Researcher: The target is an autoinducer-binding protein from Hyphomicrobiales: MSSNKLRDSLNHTIRFIHDLDRARNLKDISTQVLRHLSQIGAEHVIATSIPRLGTTGRQQLSHVLFQDIPQEWISRYSTRGYAFVDPTIRRMMSGTAPFYWNELDPDIKDDPAARRVMEEAGEFNLKTGFSSSLLTLDGQSVAFSLSGRQLSNDPEMRGMLTLIASYAIGRAIALNQEATTSEQGKMVSLSAREREALQWASEGKADWEIGEVMNISEHGADKHLRSVRSKLGASNRTHAVAEAIRRGLIA

The starting binder is a nanobody: EVQLVESGGGLVQAGGSLRLSCAASGFSFSEYVMGWYRQAPGKQRVVVASINPDGAALYSNSVKGRFTISRDNAKNTVYLQMNSLKPEDTAVYYCAKPKPGIYQPFSDDAEYWGQGTQVTVSS

Predicted complex (target, then binder):
Amino acid sequence: MSSNKLRDSLNHTIRFIHDLDRARNLKDISTQVLRHLSQIGAEHVIATSIPRLGTTGRQQLSHVLFQDIPQEWISRYSTRGYAFVDPTIRRMMSGTAPFYWNELDPDIKDDPAARRVMEEAGEFNLKTGFSSSLLTLDGQSVAFSLSGRQLSNDPEMRGMLTLIASYAIGRAIALNQEATTSEQGKMVSLSAREREALQWASEGKADWEIGEVMNISEHGADKHLRSVRSKLGASNRTHAVAEAIRRGLIA
Amino acid sequence: EVQLVESGGGLVQAGGSLRLSCAASGFSFSEYVMGWYRQAPGKQRVVVASINPDGAALYSNSVKGRFTISRDNAKNTVYLQMNSLKPEDTAVYYCAKPKPGIYQPFSDDAEYWGQGTQVTVSS
């Protein structure tokens, strides 16, 4: 009878929550989600922040909280700008409740660009899926998508999947907060010279000017700043300055 | 070498219109997302509009309904038509090739920037 099915679903959810509480890093989260949901055809998962509808003039950075998605698909999706036409994003940004991807068929039947995104995702075994969006306490929207070749779309599982998404996102946020606190208490190891050179760069000084104020060569100033870029994982000098300010390494 | 060259800026009265152009070279322009950004005095540079290779566009709320981004892939050019201009639109406007990112059509960061063109909207 349906009560046994409900009890089994509840027990799986409780076990998942318990295992998720033990996750030590973001990869553990995606691994646990896929492990517990493999029986229903889950093969891939991603959670990432999306731009808030109605936000103007602010920096909006999308960042991946956790993922297990083929890298070739991520690369194509990003390069081609598929987020502009992705029907799952449009549905999630409208504030609609969680949905299975087959519920999009009426929305995309006359939209060739949207259909192309879904068809190309299918090349990577993302043929079917479930998506949900959640608003965090700090006002960011987080998109959660679970997918596979034949993901079950049992209506009775919708509540369980919604709960799993909520807990997985919440745990990812908590782990990021723990990492941020640990990073603040464990400074990136910038040498005194590197910190000084970066501070002058943040004030708009060129390498030759930095060399003069620090009593080193222009080349020496450049080497310090390249080392800073490497240590902060920054793609350029401006990025390194912004990252260092954000982390409190310079003023 | 990637080059992005903006033109079309200037002084205009409130309620007026301007059209910005950006000539792109050094990459396969037709395959990439492009964006228009602006930096008002004393403020950080922010995205105002972006457009994918197929012409689908997204806008910040502050300009939606007034600005239109478009592209001509045969000319490697991206445009920003700015209508109903307000003094708050006064800024240096930059053409850019945004950094790639999933679910991030409004990135405030870019791989390559143009040199910028000044737009001033007077009362």

Where do they meet?

Modeller: At a largely helical site. Numbering each chain sequentially, binder Val33 and much of CDR2 surround target Phe84, while CDR3 reaches toward target Ile46, Tyr77 and Ile89. All structures and binding effects here, however plausible, are computed rather than measured.

Researcher: The first trial swaps binder alanine 56, which rests against target Phe84, to leucine. Is that worth pursuing?

Modeller: No, it is predicted to bind far worse, so the starting design remains the incumbent. No reliable pose emerges; leucine may be too bulky here.

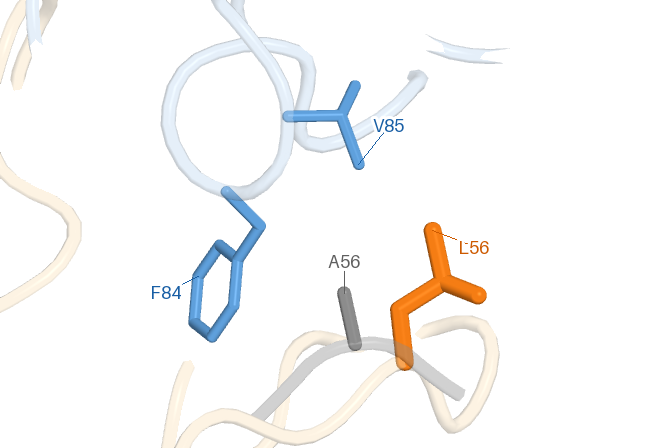
Alanine 56 to leucine near target Phe84 and Val85, with the old side chain gray, the new one orange and target residues blue. Only one of the repeated predictions is pictured each time, with dashes for its possible hydrogen bonds; only those that persist from model to model count as bonds in the text.

Researcher: Next come glycine 101 to histidine and isoleucine 102 to methionine. The glycine backbone hydrogen-bonds to target Ser78; the isoleucine touches target Ile46, Ile74 and Tyr77. How does affinity change?

Modeller: It is predicted to stay about level, and neither swap is kept. Histidine only grazes target Ser78, but methionine supplies a backbone bond to it and retains isoleucine's partners, apparently an even trade.

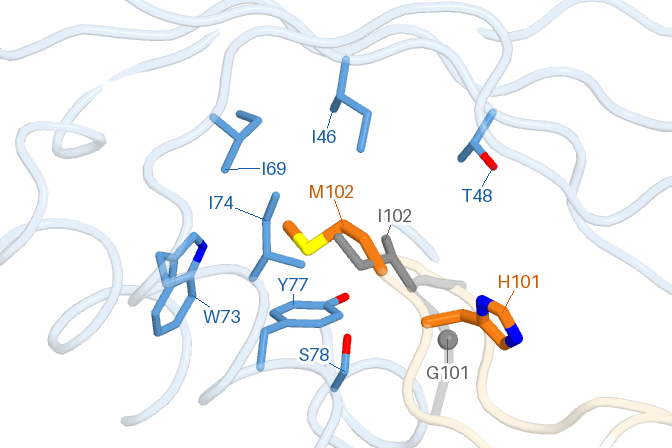
Glycine 101 to histidine and isoleucine 102 to methionine, near target Ile46, Ile74, Tyr77 and Ser78.

Researcher: Leucine 58 lies against target Phe84, and proline 100 brushes target Ser78. Tell me what leucine 58 to tyrosine with proline 100 to glutamine does to affinity.

Modeller: It lowers predicted affinity, so the incumbent stands. The variant cannot be placed confidently, leaving no contacts to show which swap is responsible.

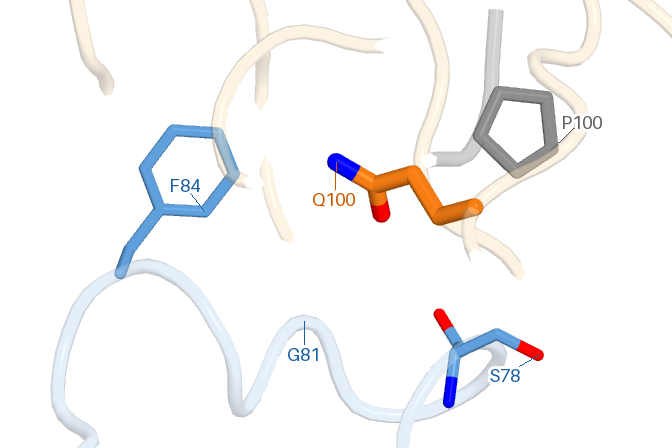
Proline 100 to glutamine, near target Ser78, Gly81 and Phe84.

Researcher: Would proline 98 to alanine, at a position without stable target contact, leave the nanobody binding any differently?

Modeller: Yes, more strongly in the prediction, and it becomes the incumbent. Alanine makes no steady contact either, but binder Pro100 gains a backbone hydrogen bond to target Ser78, and binder Tyr103 bonds to target Thr88 and touches target Met92. Removing proline's constraint may let CDR3 settle better.

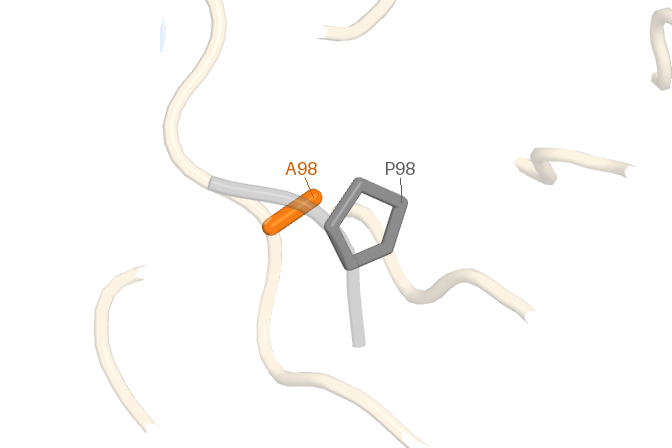
Proline 98 to alanine, with no target residue near enough to draw.

Researcher: Now glutamate 31 to aspartate and isoleucine 102 to tyrosine. The glutamate skims target Thr79; the isoleucine still meets target Ile46, Ile74 and Tyr77. Is this variant worth pursuing?

Modeller: Yes, it is predicted to bind better, and both swaps carry forward. Tyrosine keeps those partners and adds packing and a hydrogen bond with target Trp73. The aspartate only brushes target Thr79 and Arg80, while binder Asp54 gains a salt bridge to that arginine. Tyrosine's ring and polar tip plausibly help, though the swaps are not separated.

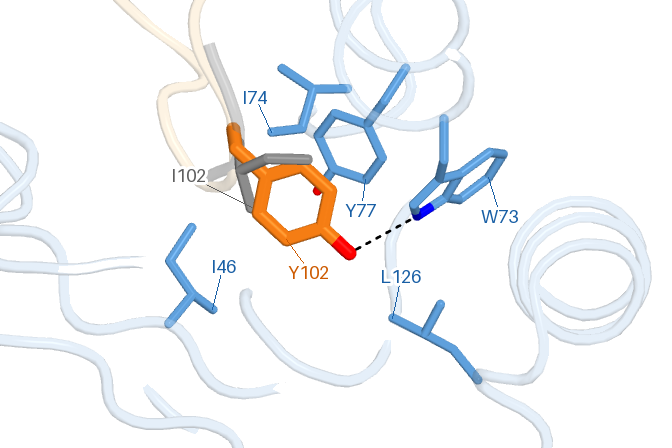
Isoleucine 102 to tyrosine, near target Ile46, Trp73, Ile74 and Tyr77.

Researcher: Binder Tyr103 touches target Thr48, Ile89, Met92 and Ala143 and hydrogen-bonds to target Ser145; binder Asp108 bonds to target Gln59. How do tyrosine 103 to phenylalanine and aspartate 108 to asparagine change affinity?

Modeller: They are expected to lower it, and both are dropped. Phenylalanine retains only target Thr48 and Ile89, and asparagine rests on target Gln60. Binder Pro100 and Gln104 each lose a hydrogen bond. The missing hydroxyl may help anchor the loop, but either swap could contribute.

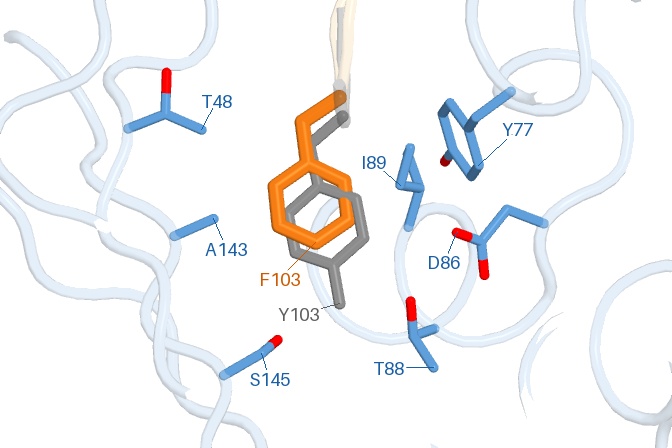
Tyrosine 103 to phenylalanine, near target Thr48, Ile89, Ala143 and Ser145.

Researcher: Binder Tyr102 bonds to target Trp73 amid its hydrophobic partners, and binder Gln104 to target Thr48 and the Ser49 backbone. Tell me what tyrosine 102 to leucine with glutamine 104 to serine does.

Modeller: It lowers predicted affinity sharply; the incumbent stays. Leucine keeps target Ile46 and Tyr77 but loses Trp73 and Ile74. Serine touches target Pro51 and Ser62 without glutamine's bonds. Both side chains may be too short to reach the former partners.

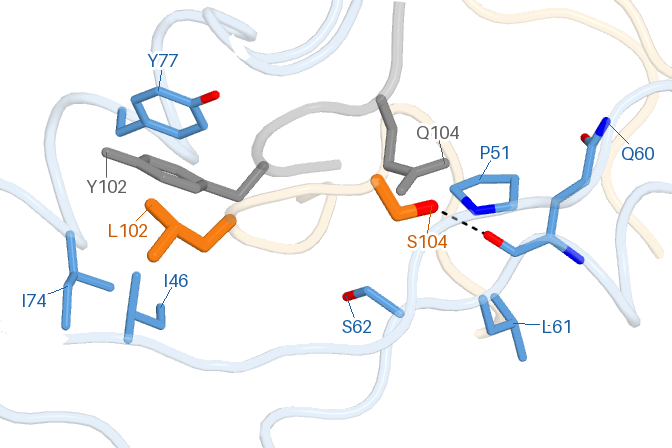
Tyrosine 102 to leucine and glutamine 104 to serine, near target Ile46, Pro51, Ser62 and Tyr77.

Researcher: Take aspartate 31 back to glutamate, with aspartate 108 to asparagine. The first aspartate grazes target Thr79 and Arg80; the second bonds to target Gln59. Would binding differ?

Modeller: Yes, it is modelled as weaker, so neither is kept. Glutamate finds no lasting contact. Asparagine bonds to target Thr55 and Gln60, but binder contacts with target Arg116, Ser78 and Met92 disappear. Two setbacks now share this asparagine, which suggests aspartate fits better without proving it.

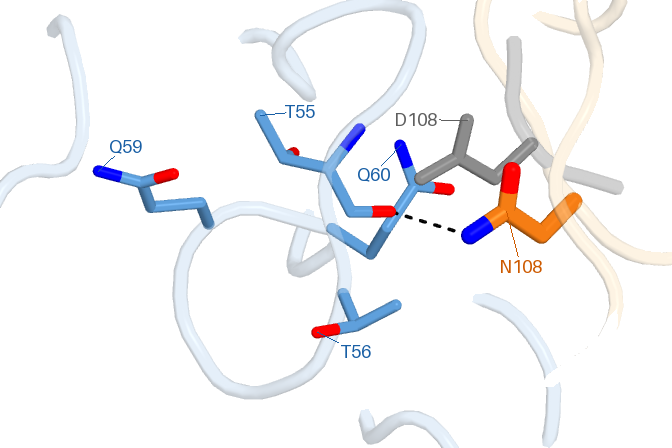
Aspartate 108 to asparagine, near target Thr55, Gln59 and Gln60.

Researcher: Is proline 53 to leucine with tyrosine 103 to phenylalanine worth pursuing? The proline leans on target Arg80, and the tyrosine holds its bond to target Ser145.

Modeller: No, predicted binding is far worse, and the incumbent holds. Leucine still meets target Arg80, and phenylalanine touches target Thr48, Ile50, Tyr77 and Ile89. However, the pose shifts, costing the salt bridge to target Arg80 and packing against target Thr79. Losing both proline's rigidity and the hydroxyl may unsettle the two loops.

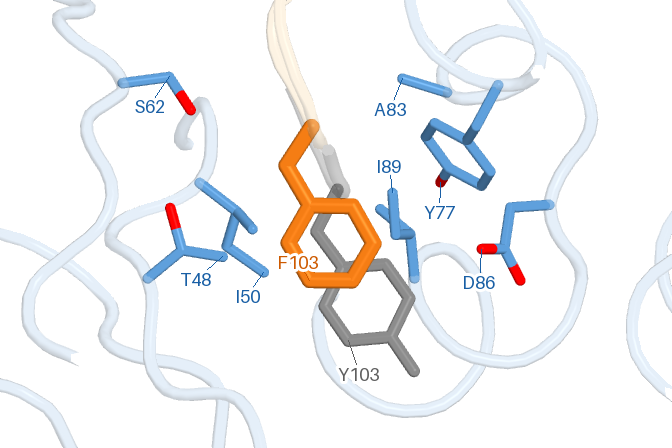
Tyrosine 103 to phenylalanine, near target Thr48, Ile50, Tyr77 and Ile89.

Researcher: Next are asparagine 52 to serine and alanine 56 to valine. Both old residues touch target Phe84, and the asparagine bonds to the backbone of target Gly81. How does affinity change?

Modeller: It is predicted to fall, so both are discarded. The new residues still touch target Phe84, but the bond to target Gly81 and the bridge to target Arg80 vanish. Serine may fall short, and valine, like leucine earlier, may crowd position 56.

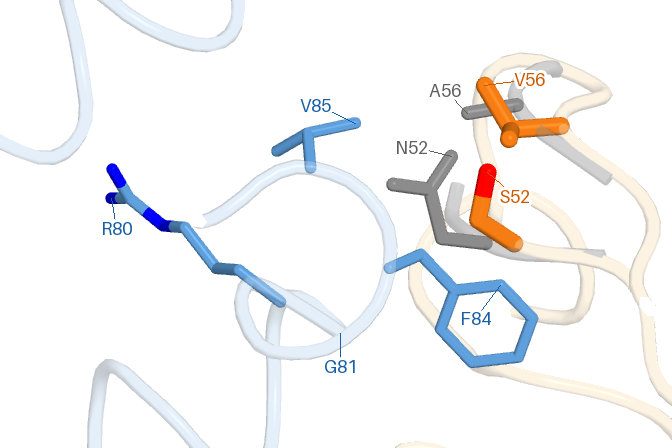
Asparagine 52 to serine and alanine 56 to valine, near target Arg80, Gly81 and Phe84.

Researcher: Binder Leu58 contacts target Phe84, while binder Glu111 has no consistent partner. Tell me what leucine 58 to isoleucine with glutamate 111 to aspartate does.

Modeller: It raises predicted affinity, making this the incumbent. Isoleucine meets the same ring and aspartate also lacks a steady partner, so the contacts do not explain the gain.

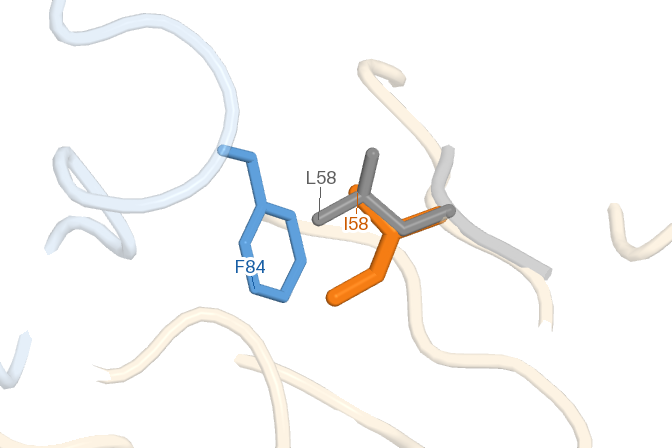
Leucine 58 to isoleucine, beside target Phe84.

Researcher: Would glycine 101 to serine with glutamine 104 to tryptophan alter binding? The glycine lightly touches target Tyr77, Ser78 and Ala83; the glutamine bonds to target Thr48 and Ser49 and rests on Ser62.

Modeller: Yes, computed binding weakens, and the incumbent remains. Serine bonds to target His63, and tryptophan lies against target Ile50 and Pro51. Glutamine's bonds are gone, and binder Tyr103 loses target Thr48. The new packing seemingly cannot replace that polar fit.

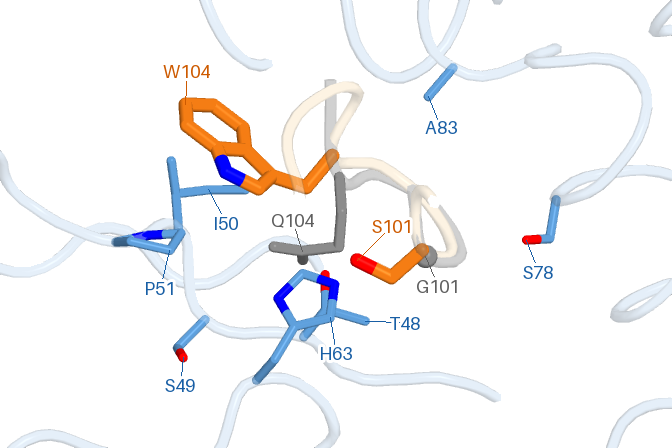
Glycine 101 to serine and glutamine 104 to tryptophan, near target Thr48, Ile50, Pro51 and His63.

Researcher: Consider isoleucine 58 to methionine and proline 100 to threonine. Both old residues flank target Phe84, and the proline backbone bonds to target Ser78. Is the pair worth pursuing?

Modeller: No, it is predicted to bind much worse and is dropped. There is no dependable pose to inspect, though added flexibility around target Phe84 could be costly.

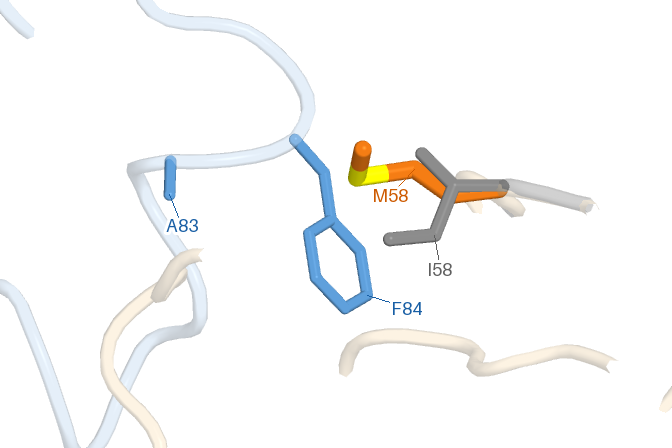
Isoleucine 58 to methionine near target Ala83 and Phe84, with the variant laid onto the earlier pose.

Researcher: How do glutamine 104 to tyrosine and proline 105 to glycine change affinity? The glutamine bonds to target Thr48 and Ser49, and the proline sits on target Ala83.

Modeller: Predicted affinity drops steeply, so neither is kept. Tyrosine bonds instead to the backbone of target Ser78, and glycine scarcely reaches target Leu53 and Phe84. Binder Asp54, Pro100 and Tyr102 all lose polar contacts, suggesting a wider rearrangement.

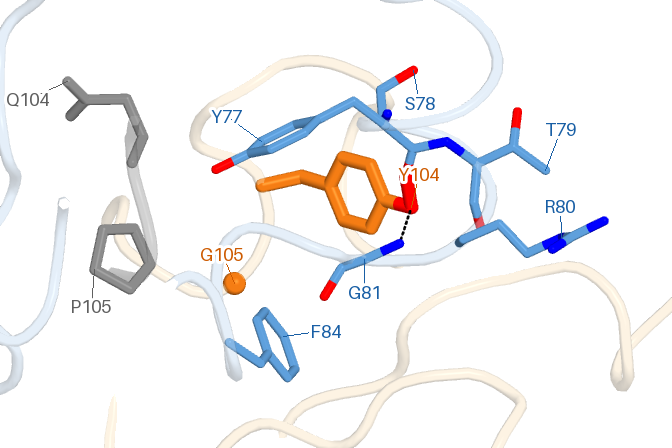
Glutamine 104 to tyrosine and proline 105 to glycine near target Ser78, Gly81 and Phe84, with the old binder laid onto the new pose.

Researcher: Which design is best overall?

Modeller: The one combining glutamate 31 to aspartate, leucine 58 to isoleucine, proline 98 to alanine, isoleucine 102 to tyrosine and glutamate 111 to aspartate. Its interface is confidently modelled, and it is predicted to bind far better than the start: EVQLVESGGGLVQAGGSLRLSCAASGFSFSDYVMGWYRQAPGKQRVVVASINPDGAAIYSNSVKGRFTISRDNAKNTVYLQMNSLKPEDTAVYYCAKAKPGYYQPFSDDADYWGQGTQVTVSS

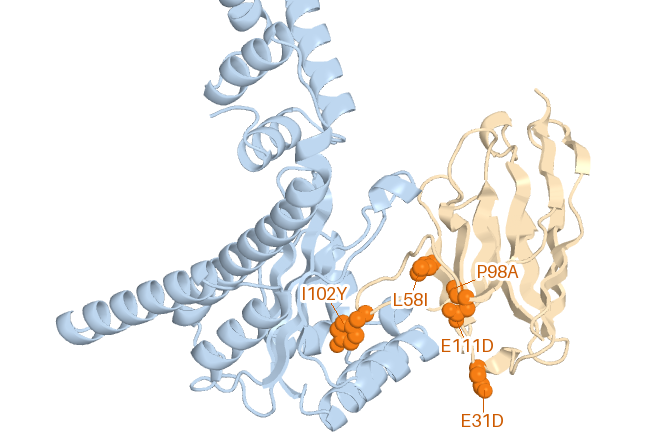
The final complex, with the target pale blue, the binder pale orange and side chains differing from the start as orange spheres.

Researcher: What does this target want from a binder?

Modeller: The predictions favor CDR3 side chains that both pack and hydrogen-bond: binder Tyr102 at target Trp73, binder Tyr103 at target Ser145, and binder Gln104 at target Thr48 and Ser49. Around target Phe84, they favor binder Asn52, a small Ala56 and a branched Ile58, with acidic Asp54 facing target Arg80. They prefer alanine to proline at binder position 98.

They discourage enlarging binder residue 56, removing the hydroxyl at 103, replacing glutamine 104, neutralizing 108, or giving up the prolines at 53, 100 and 105. Most of those warnings come from paired swaps, so each position's share remains uncertain.